The target was 6-carboxy-5,6,7,8-tetrahydropterin synthase from Spirochaetota.

Target sequence: MHSLMVKKDFIASHYLIGGDWGNESRPHAHRYVLELVLGGRTLNRHNYLVDIVEVEEVLTSLALRFKDKLLNELPEFEGQNPSIELFSRILCSAISERIAEVRISSLSVTLWENDSAWARYDISRE

Starting nanobody, numbered sequentially along the chain: QVQLVESGGGLVQAEGSLRLSCLVSGDVDFSLLLGWYRQAPGKQREFVARIFVSGRTKYADSVRGRFTISKDNSKKTLYLQMGSLQPEDTAVYYCRLFDFRSYWGQGTQVTVSS

Structure prediction before any mutation:
């Protein structure tokens, strides 16, 4: 199994709803770090799993969608707390839709909201 | 609310040219990722070309060097210039936009006669 990791960071804001969260109930920013791991069993004729520049372009387009936004206002999060668990799932699904390379059999998104906390979502194509 | 409308398809002789257009309307970010796909009768829909936020383009091997994708952000219009057309290019051509969701147009028929 071959693996490739590409990562991208961006800053976005959110707040928590449905409780008394203190300062978390007011908009605040995080620097999110997205780590994408792509897995596959074979390489192409040039010994690549996938075109890494294409992957970087996909991550850039997604980062631009969320950069400097209040996540609570985006339709992906309508009425829900923008937790890193939910966000990692949203990102993984969006990446899977944008990267159709048949050689890719697995995708894993790890999303960090700070230096110590992450959530992960995995998609298997097998 | 969001609509992608393709136009410019038709019947053309082999080695001919066509230019497809896709007008995008509604509350979407046209600056993100866009592309063209096609579906021949009895086959699965396949990737043709895409244009990234950076302006970098990617093409399917079968059309590289013959097709050119471009866009006009002010007109919210995606284009596909198709040259050196062959009968194998006969298909319904669809535009696609990736925003919150992915959106598809209704398609425009391209028929290449030999």
């Amino acid at each position: 199994m071959h693996s490739l990791m590409v990562k991208k960071d961006f800053i976005a804001s959110h707040y928590l709803i449905g409780g008394d969260w203190g300062n978390e109930s007011r908009p605040h920013a995080h620097r999110y770090v997205l780590e994408l791991v792509l897995g596959g069993r074979t390489l192409n004729r040039h010994n690549y799993l996938v075109d890494i520049v294409e992957v970087e372009e996909v991550l850039t387009s997604l980062a631009l969608r969320f950069k400097d936004k209040l996540l609570n206002e985006l339709p992906e999060f309508e009425g829900q707390n923008p937790s890193i668990e939910l966000f990692s799932r949203i990102l993984c699904s969006a990446i899977s839709e944008r990267i159709a390379e048949v050689r890719i059999s697995s995708l894993s998104v790890t999303l960090w909201e700070n230096d110590s906390a992450w959530a992960r979502y995995d998609i298997s194509r097998e | 609310q969001v609509q992608l409308v393709e136009s410019g398809g038709g019947l053309v002789q082999a080695e001919g040219s066509l230019r497809l257009s896709c007008l995008v309307s509604g509350d979407v970010d046209f600056s993100l990722l866009l592309g063209w796909y096609r579906q021949a009768p009895g086959k699965q829909r396949e990737f043709v070309a895409r244009i990234f936020v950076s302006g970098r383009t990617k093409y399917a091997d079968s059309v590289r060097g013959r097709f050119t994708i471009s866009k006009d952000n002010s007109k919210k219009t995606l284009y596909l210039q198709m040259g050196s057309l062959q009968p194998e290019d006969t298909a319904v051509y669809y535009c696609r936009l990736f925003d919150f969701r992915s959106y598809w147009g209704q398609g425009t028929q391209v028929t290449v006669s030999s």

All structures and binding outcomes here are computed predictions, and none was measured in the lab.

The first variant swapped the binder's Leu32 to Arg in CDR1, and its predicted affinity fell far below that of the starting design. Leucine had only grazed the target's Ser61, yet with arginine the nanobody could not be placed reliably. A long, positive side chain may have been unwelcome so near the target's Leu64 and Arg65. The starting sequence remained the working design.

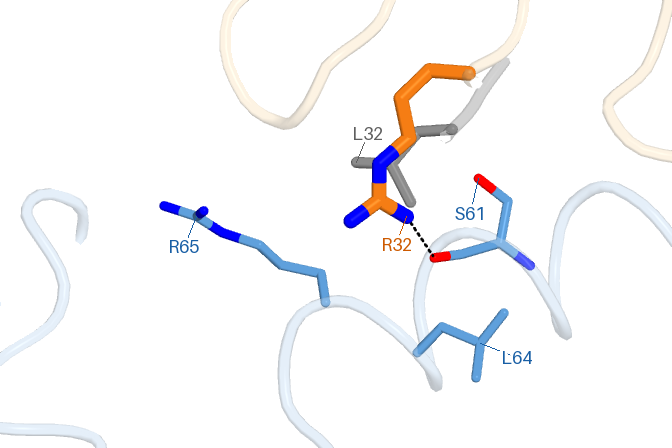
Leu32 to Arg, with the old side chain in gray, the new one in orange, and target residues Ser61, Leu64 and Arg65 in blue. Each close-up shows one of several predicted models, with close polar atoms joined by dashes; the text goes by what most predictions agree on, which may be fewer bonds.

Swapping Phe100 to Ser in CDR3 improved the nanobody's predicted grip on the target. The phenylalanine ring had rested against the target's Pro75 and Glu76, whereas serine only brushed those two and Arg65. Since lighter contact did better, the ring may have been an awkward fit beside this partly charged loop, where a small polar group could sit more easily. Ser100 went into the working design.

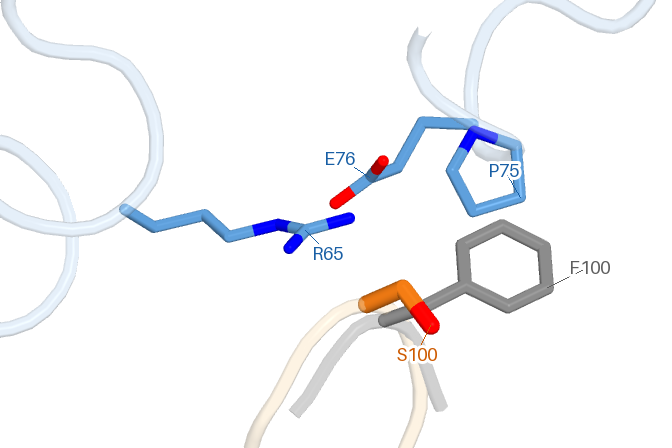
Phe100 to Ser, beside the target's Arg65, Pro75 and Glu76.

With Val53 to Tyr in the binder's CDR2, the modelled interaction kept about the strength of the working design. Valine had lain against the target's Ser61 and Leu64. Tyrosine held on to Leu64 alone, while the binder's Leu32 also settled against that leucine. The gains and losses may simply have cancelled out, and valine stayed.

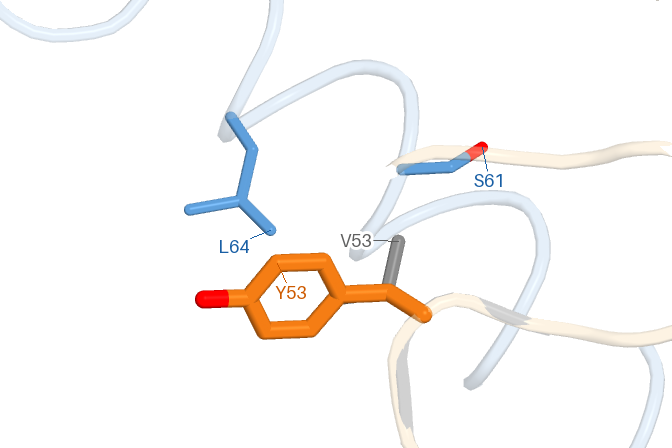
The binder's Val53 to Tyr, with target residues Ser61 and Leu64.

As a result of swapping Ser100 to Lys in CDR3, a great deal of predicted affinity was lost. Serine's light touch on the target's Arg65, Pro75 and Glu76 gave way to a complex with no dependable arrangement. Lysine might in principle have paired with Glu76, but its length, or repulsion from Arg65, probably counted for more. Serine was kept.

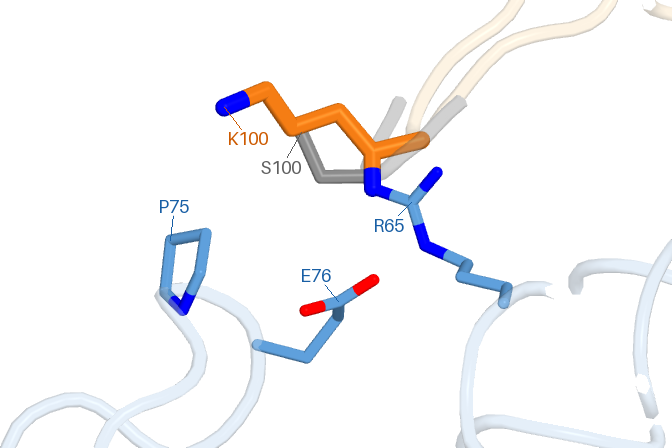
Ser100 to Lys, near Arg65, Pro75 and Glu76 of the target.

The computed affinity conferred by Phe52 to Ala in CDR2 trailed that of the working design by a wide margin. The ring had pressed against the target's Glu54 and Glu57, and without it no convincing binding mode emerged. Glutamates have hydrocarbon stems beneath their charged tips, and a broad ring can cover them. Alanine's methyl group was presumably too small for the job.

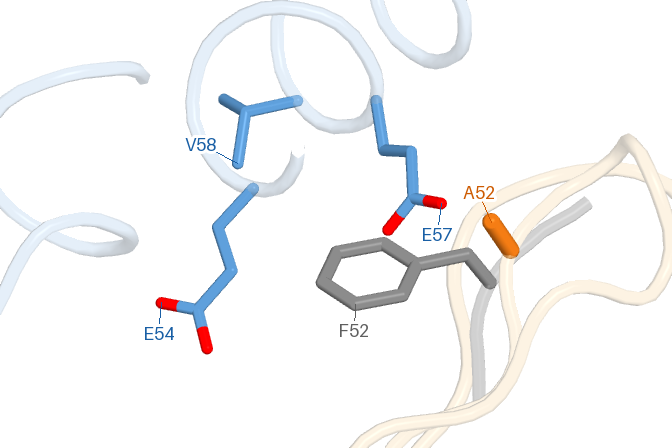
Phe52 to Ala, facing the target's Glu54, Glu57 and Val58.

Grafting Phe98 to Asn onto the working design greatly loosened its predicted grip. This CDR3 phenylalanine had leaned on the target's Glu97 and Arg98, and the asparagine variant had no clear position on the target. A polar amide might look like a natural partner for charged neighbors, but the result suggested that they were better served by a large, flat surface to lie against.

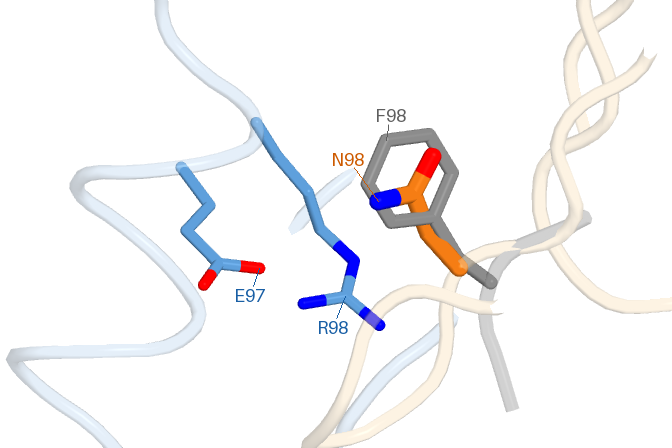
The binder's Phe98 to Asn, with the target's Glu97 and Arg98.

The Ser54 to Asn variant, in CDR2, lost much of the working design's predicted binding strength. Serine had made a hydrogen bond to the target's Glu57, while the new complex was too uncertain for its contacts to be read. Asparagine can donate hydrogen bonds too, so the likelier problem was geometry, as its amide is bulkier and reaches farther than a serine hydroxyl.

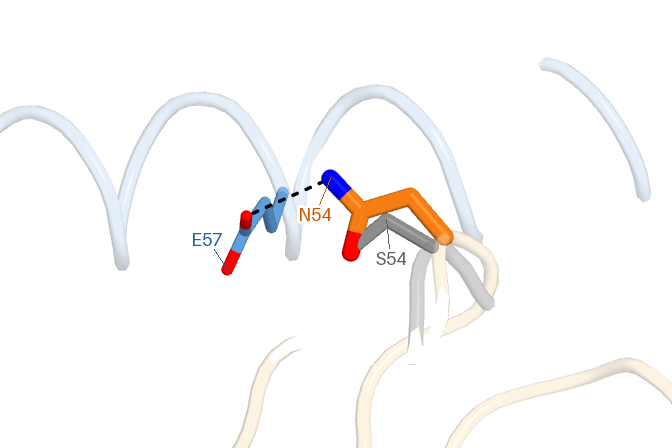
Ser54 to Asn, next to the target's Glu57.

Swapping Arg50 to Gly, also in CDR2, brought a large loss of computed affinity. Arginine had linked two stretches of the target, forming a salt bridge with Glu54 and a hydrogen bond to the backbone of Arg98. Glycine has no side chain to do either and adds flexibility, which plausibly explained why this variant found no well-defined seat. Arginine stayed in place.

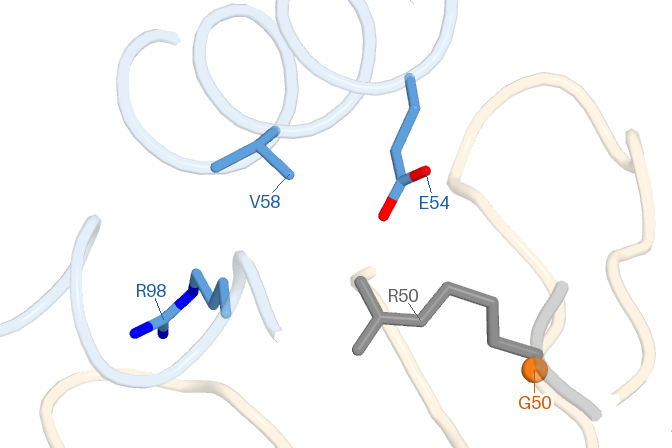
Arg50 to Gly, among target residues Glu54, Val58 and Arg98.

The affinity predicted for Asp99 to Glu in CDR3 lagged far behind that of the working design. Like aspartate, glutamate formed a salt bridge with the target's Arg65 and a backbone hydrogen bond to its Arg98, and it even added packing against Arg65. Next door, however, the binder's Phe98 lost its contact with the target's Glu97. The extra methylene may have nudged the loop out of position, and the swap was dropped.

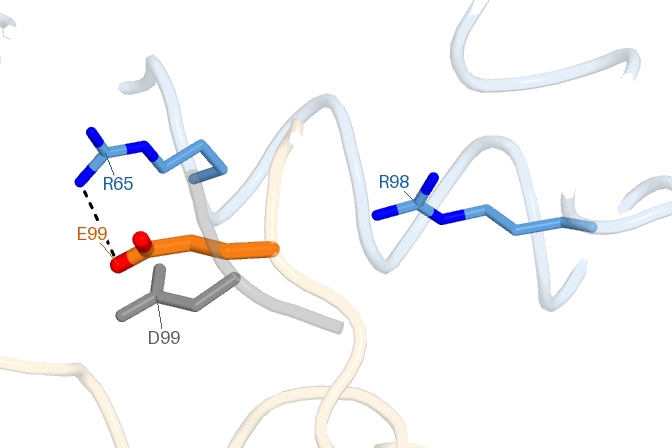
Asp99 to Glu, with Arg65 and Arg98 of the target.

Putting Phe52 to Asp into CDR2 sharply weakened the modelled hold on the target. The ring's packing against the target's Glu54 and Glu57 was gone, and no trustworthy arrangement replaced it. A negative charge facing two glutamates would be expected to repel them. Still, neutral alanine had also fared badly here, so losing the ring may have been damaging enough.

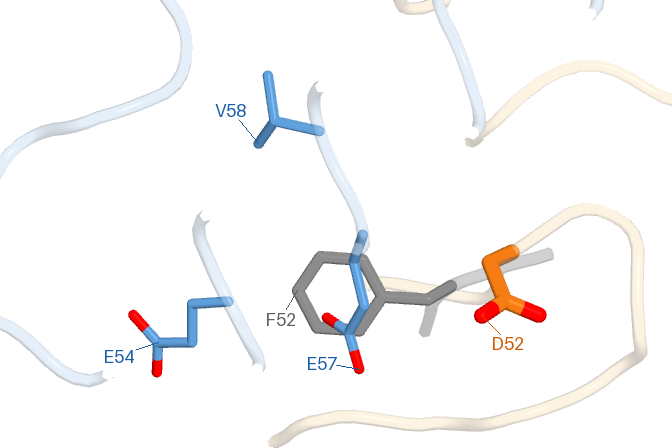
Phe52 to Asp, opposite the target's Glu54, Glu57 and Val58.

The interaction made by the Ser100 to Met variant was predicted to be far weaker than that of the working design. Where this CDR3 serine had only skimmed the surface, methionine lodged against the target's Leu62, Arg65, Phe66 and Glu76. The added contacts did not explain the loss, though fitting the longer chain may have strained the loop. Serine, which had now outdone three larger residues, was retained.

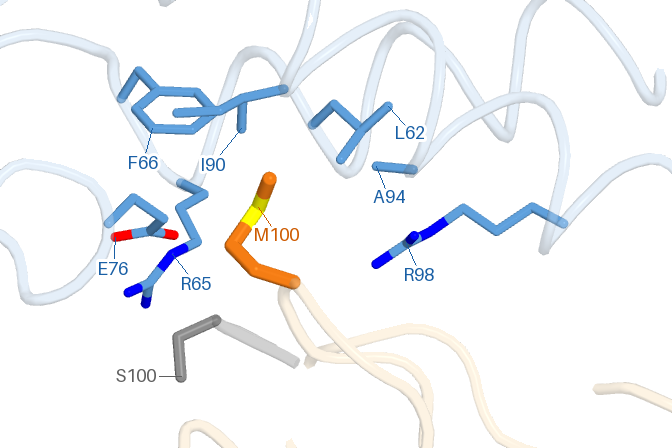
Ser100 to Met, with target residues including Leu62, Arg65, Phe66 and Glu76.

With the swap of Arg56 to Ile in CDR2, predicted affinity dropped steeply. Arginine had formed a salt bridge with the target's Asp51 and rested on the target's Val53. Isoleucine kept the valine contact and also packed against the target's Glu57, but it had no charge to offer. On this acidic stretch, hydrophobic contact was apparently a poor trade for an ion pair.

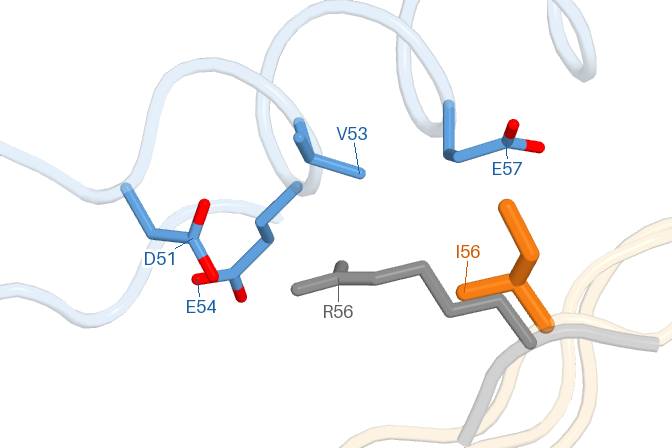
Arg56 to Ile, beside the target's Asp51, Val53, Glu54 and Glu57.

The computed affinity conferred by Ser102 to Leu in CDR3 fell far short of the working design's. Serine had hydrogen-bonded to the target's Glu97, and the leucine variant could not be positioned with any certainty. Replacing a hydroxyl with a bulky hydrocarbon removed that bond and probably crowded a charged group that needed water or a polar partner.

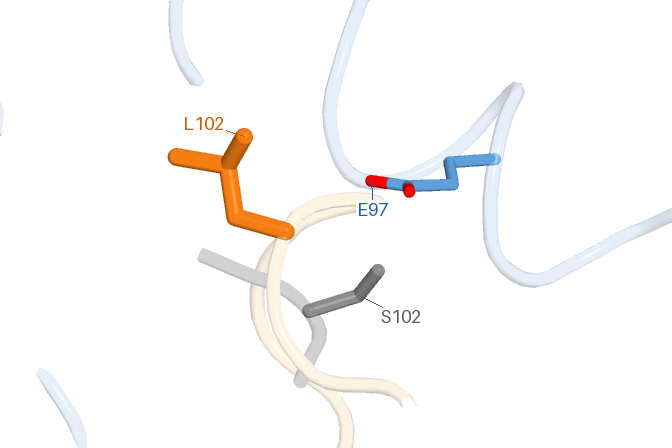
Ser102 to Leu, laid onto the earlier design's pose beside the target's Glu97.

Grafting Phe98 to Met onto CDR3 left the predicted grip much looser. The ring's contacts with the target's Glu97 and Arg98 again gave way to an unresolved binding mode. Methionine is hydrophobic and fairly large, yet it failed much as asparagine had. Together the two swaps suggested that the flat, rigid aromatic shape mattered, and phenylalanine stayed.

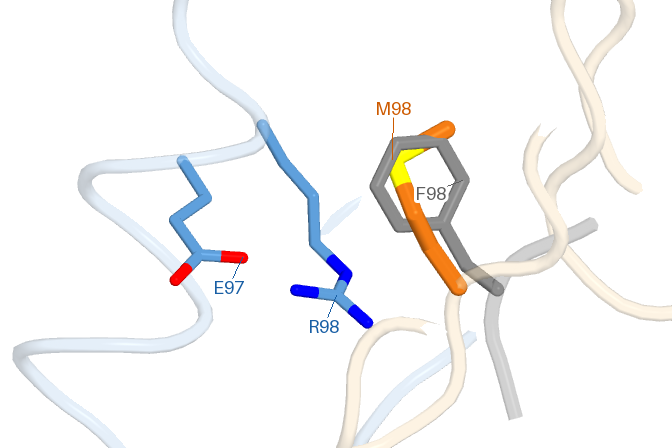
The binder's Phe98 to Met, against Glu97 and Arg98 of the target.

The Asp29 to Gln variant, in CDR1, gained predicted binding strength over the working design. Aspartate had made no lasting contact, while glutamine lightly touched the target's Leu64, Arg65 and Lys69. Elsewhere, the binder's Leu32 came to rest on the target's Leu64, and the binder's Arg56 gained a salt bridge with the target's Glu57. Glutamine's own contacts were so faint that the benefit may have come from a subtle reseating of the nanobody. Gln29 joined Ser100 in the working design.

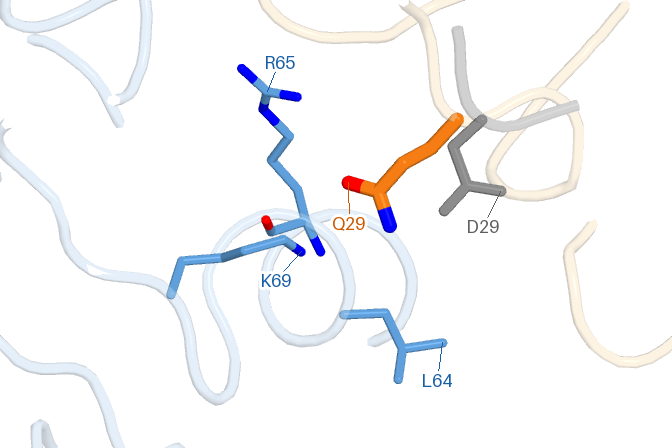
Asp29 to Gln, near the target's Leu64, Arg65 and Lys69.

As a result of swapping Arg50 to Lys in CDR2, much of the predicted affinity was lost. Lysine reproduced both the salt bridge with the target's Glu54 and the hydrogen bond to the backbone of its Arg98. However, the binder's Leu32 and Arg56 lost their newly gained packing and salt bridge. Perhaps the shorter lysine could reach its partners only by shifting the whole nanobody. Arginine was kept.

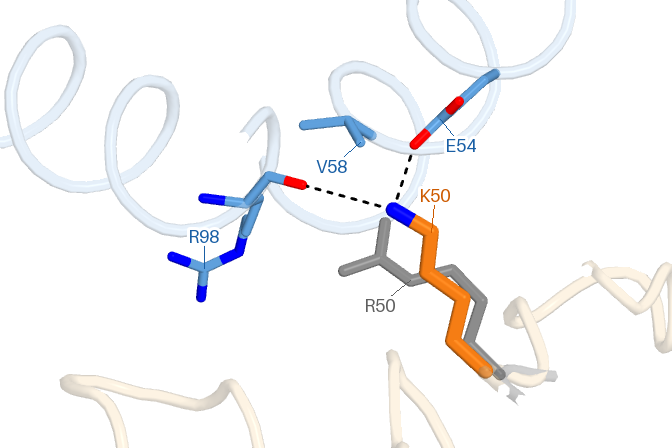
Arg50 to Lys, with target residues Glu54, Val58 and Arg98.

The best design overall therefore carried two swaps, Asp29 to Gln and Phe100 to Ser. It was predicted to bind far better than the starting nanobody, although confidence in its modelled interface was only moderate.

Final sequence: QVQLVESGGGLVQAEGSLRLSCLVSGDVQFSLLLGWYRQAPGKQREFVARIFVSGRTKYADSVRGRFTISKDNSKKTLYLQMGSLQPEDTAVYYCRLFDSRSYWGQGTQVTVSS

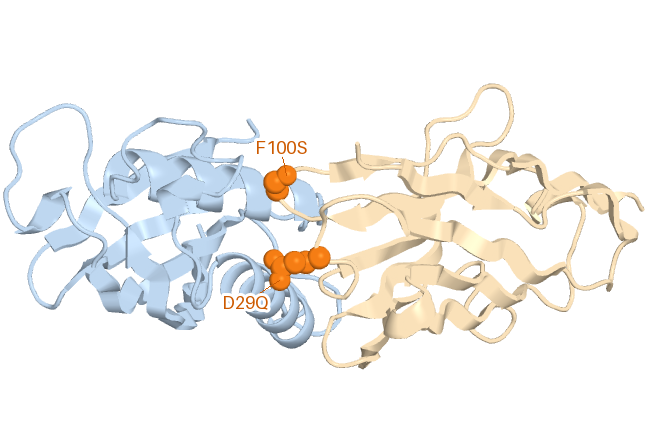
The whole final complex, with the target in pale blue, the binder in pale orange, and the Gln29 and Ser100 side chains as orange spheres.

Taken together, the predictions favored a binder that met the target's acidic Glu54 and Glu57 with positive charge and a close fit from CDR2. That meant arginine at binder positions 50 and 56, an aromatic ring at 52 and a small hydrogen bond donor at 54. The binder's Lys58 also paired with Glu54, though it was never varied.

Around the target's Arg65, Glu97 and Arg98, the predictions favored a CDR3 with phenylalanine at 98, the short acid aspartate at 99, and small polar serines at 100 and 102. The binder's Arg96 and Leu33 added untested contacts with Glu97 and Arg98 respectively. Near the target's Leu64, leucine suited binder position 32, glutamine was preferred to aspartate at 29, and position 53 accepted valine or tyrosine about equally.

The changes to avoid, by these predictions, were removing the binder's rings at 52 and 98, replacing its arginines at 50 and 56, enlarging its serines at 54, 100 and 102, and adding positive charge at 32 or 100. Even swaps that kept the charge and the local bonds were costly at 50 and 99, so the modelled target appeared to want side chains of a particular length and shape as much as a particular chemistry.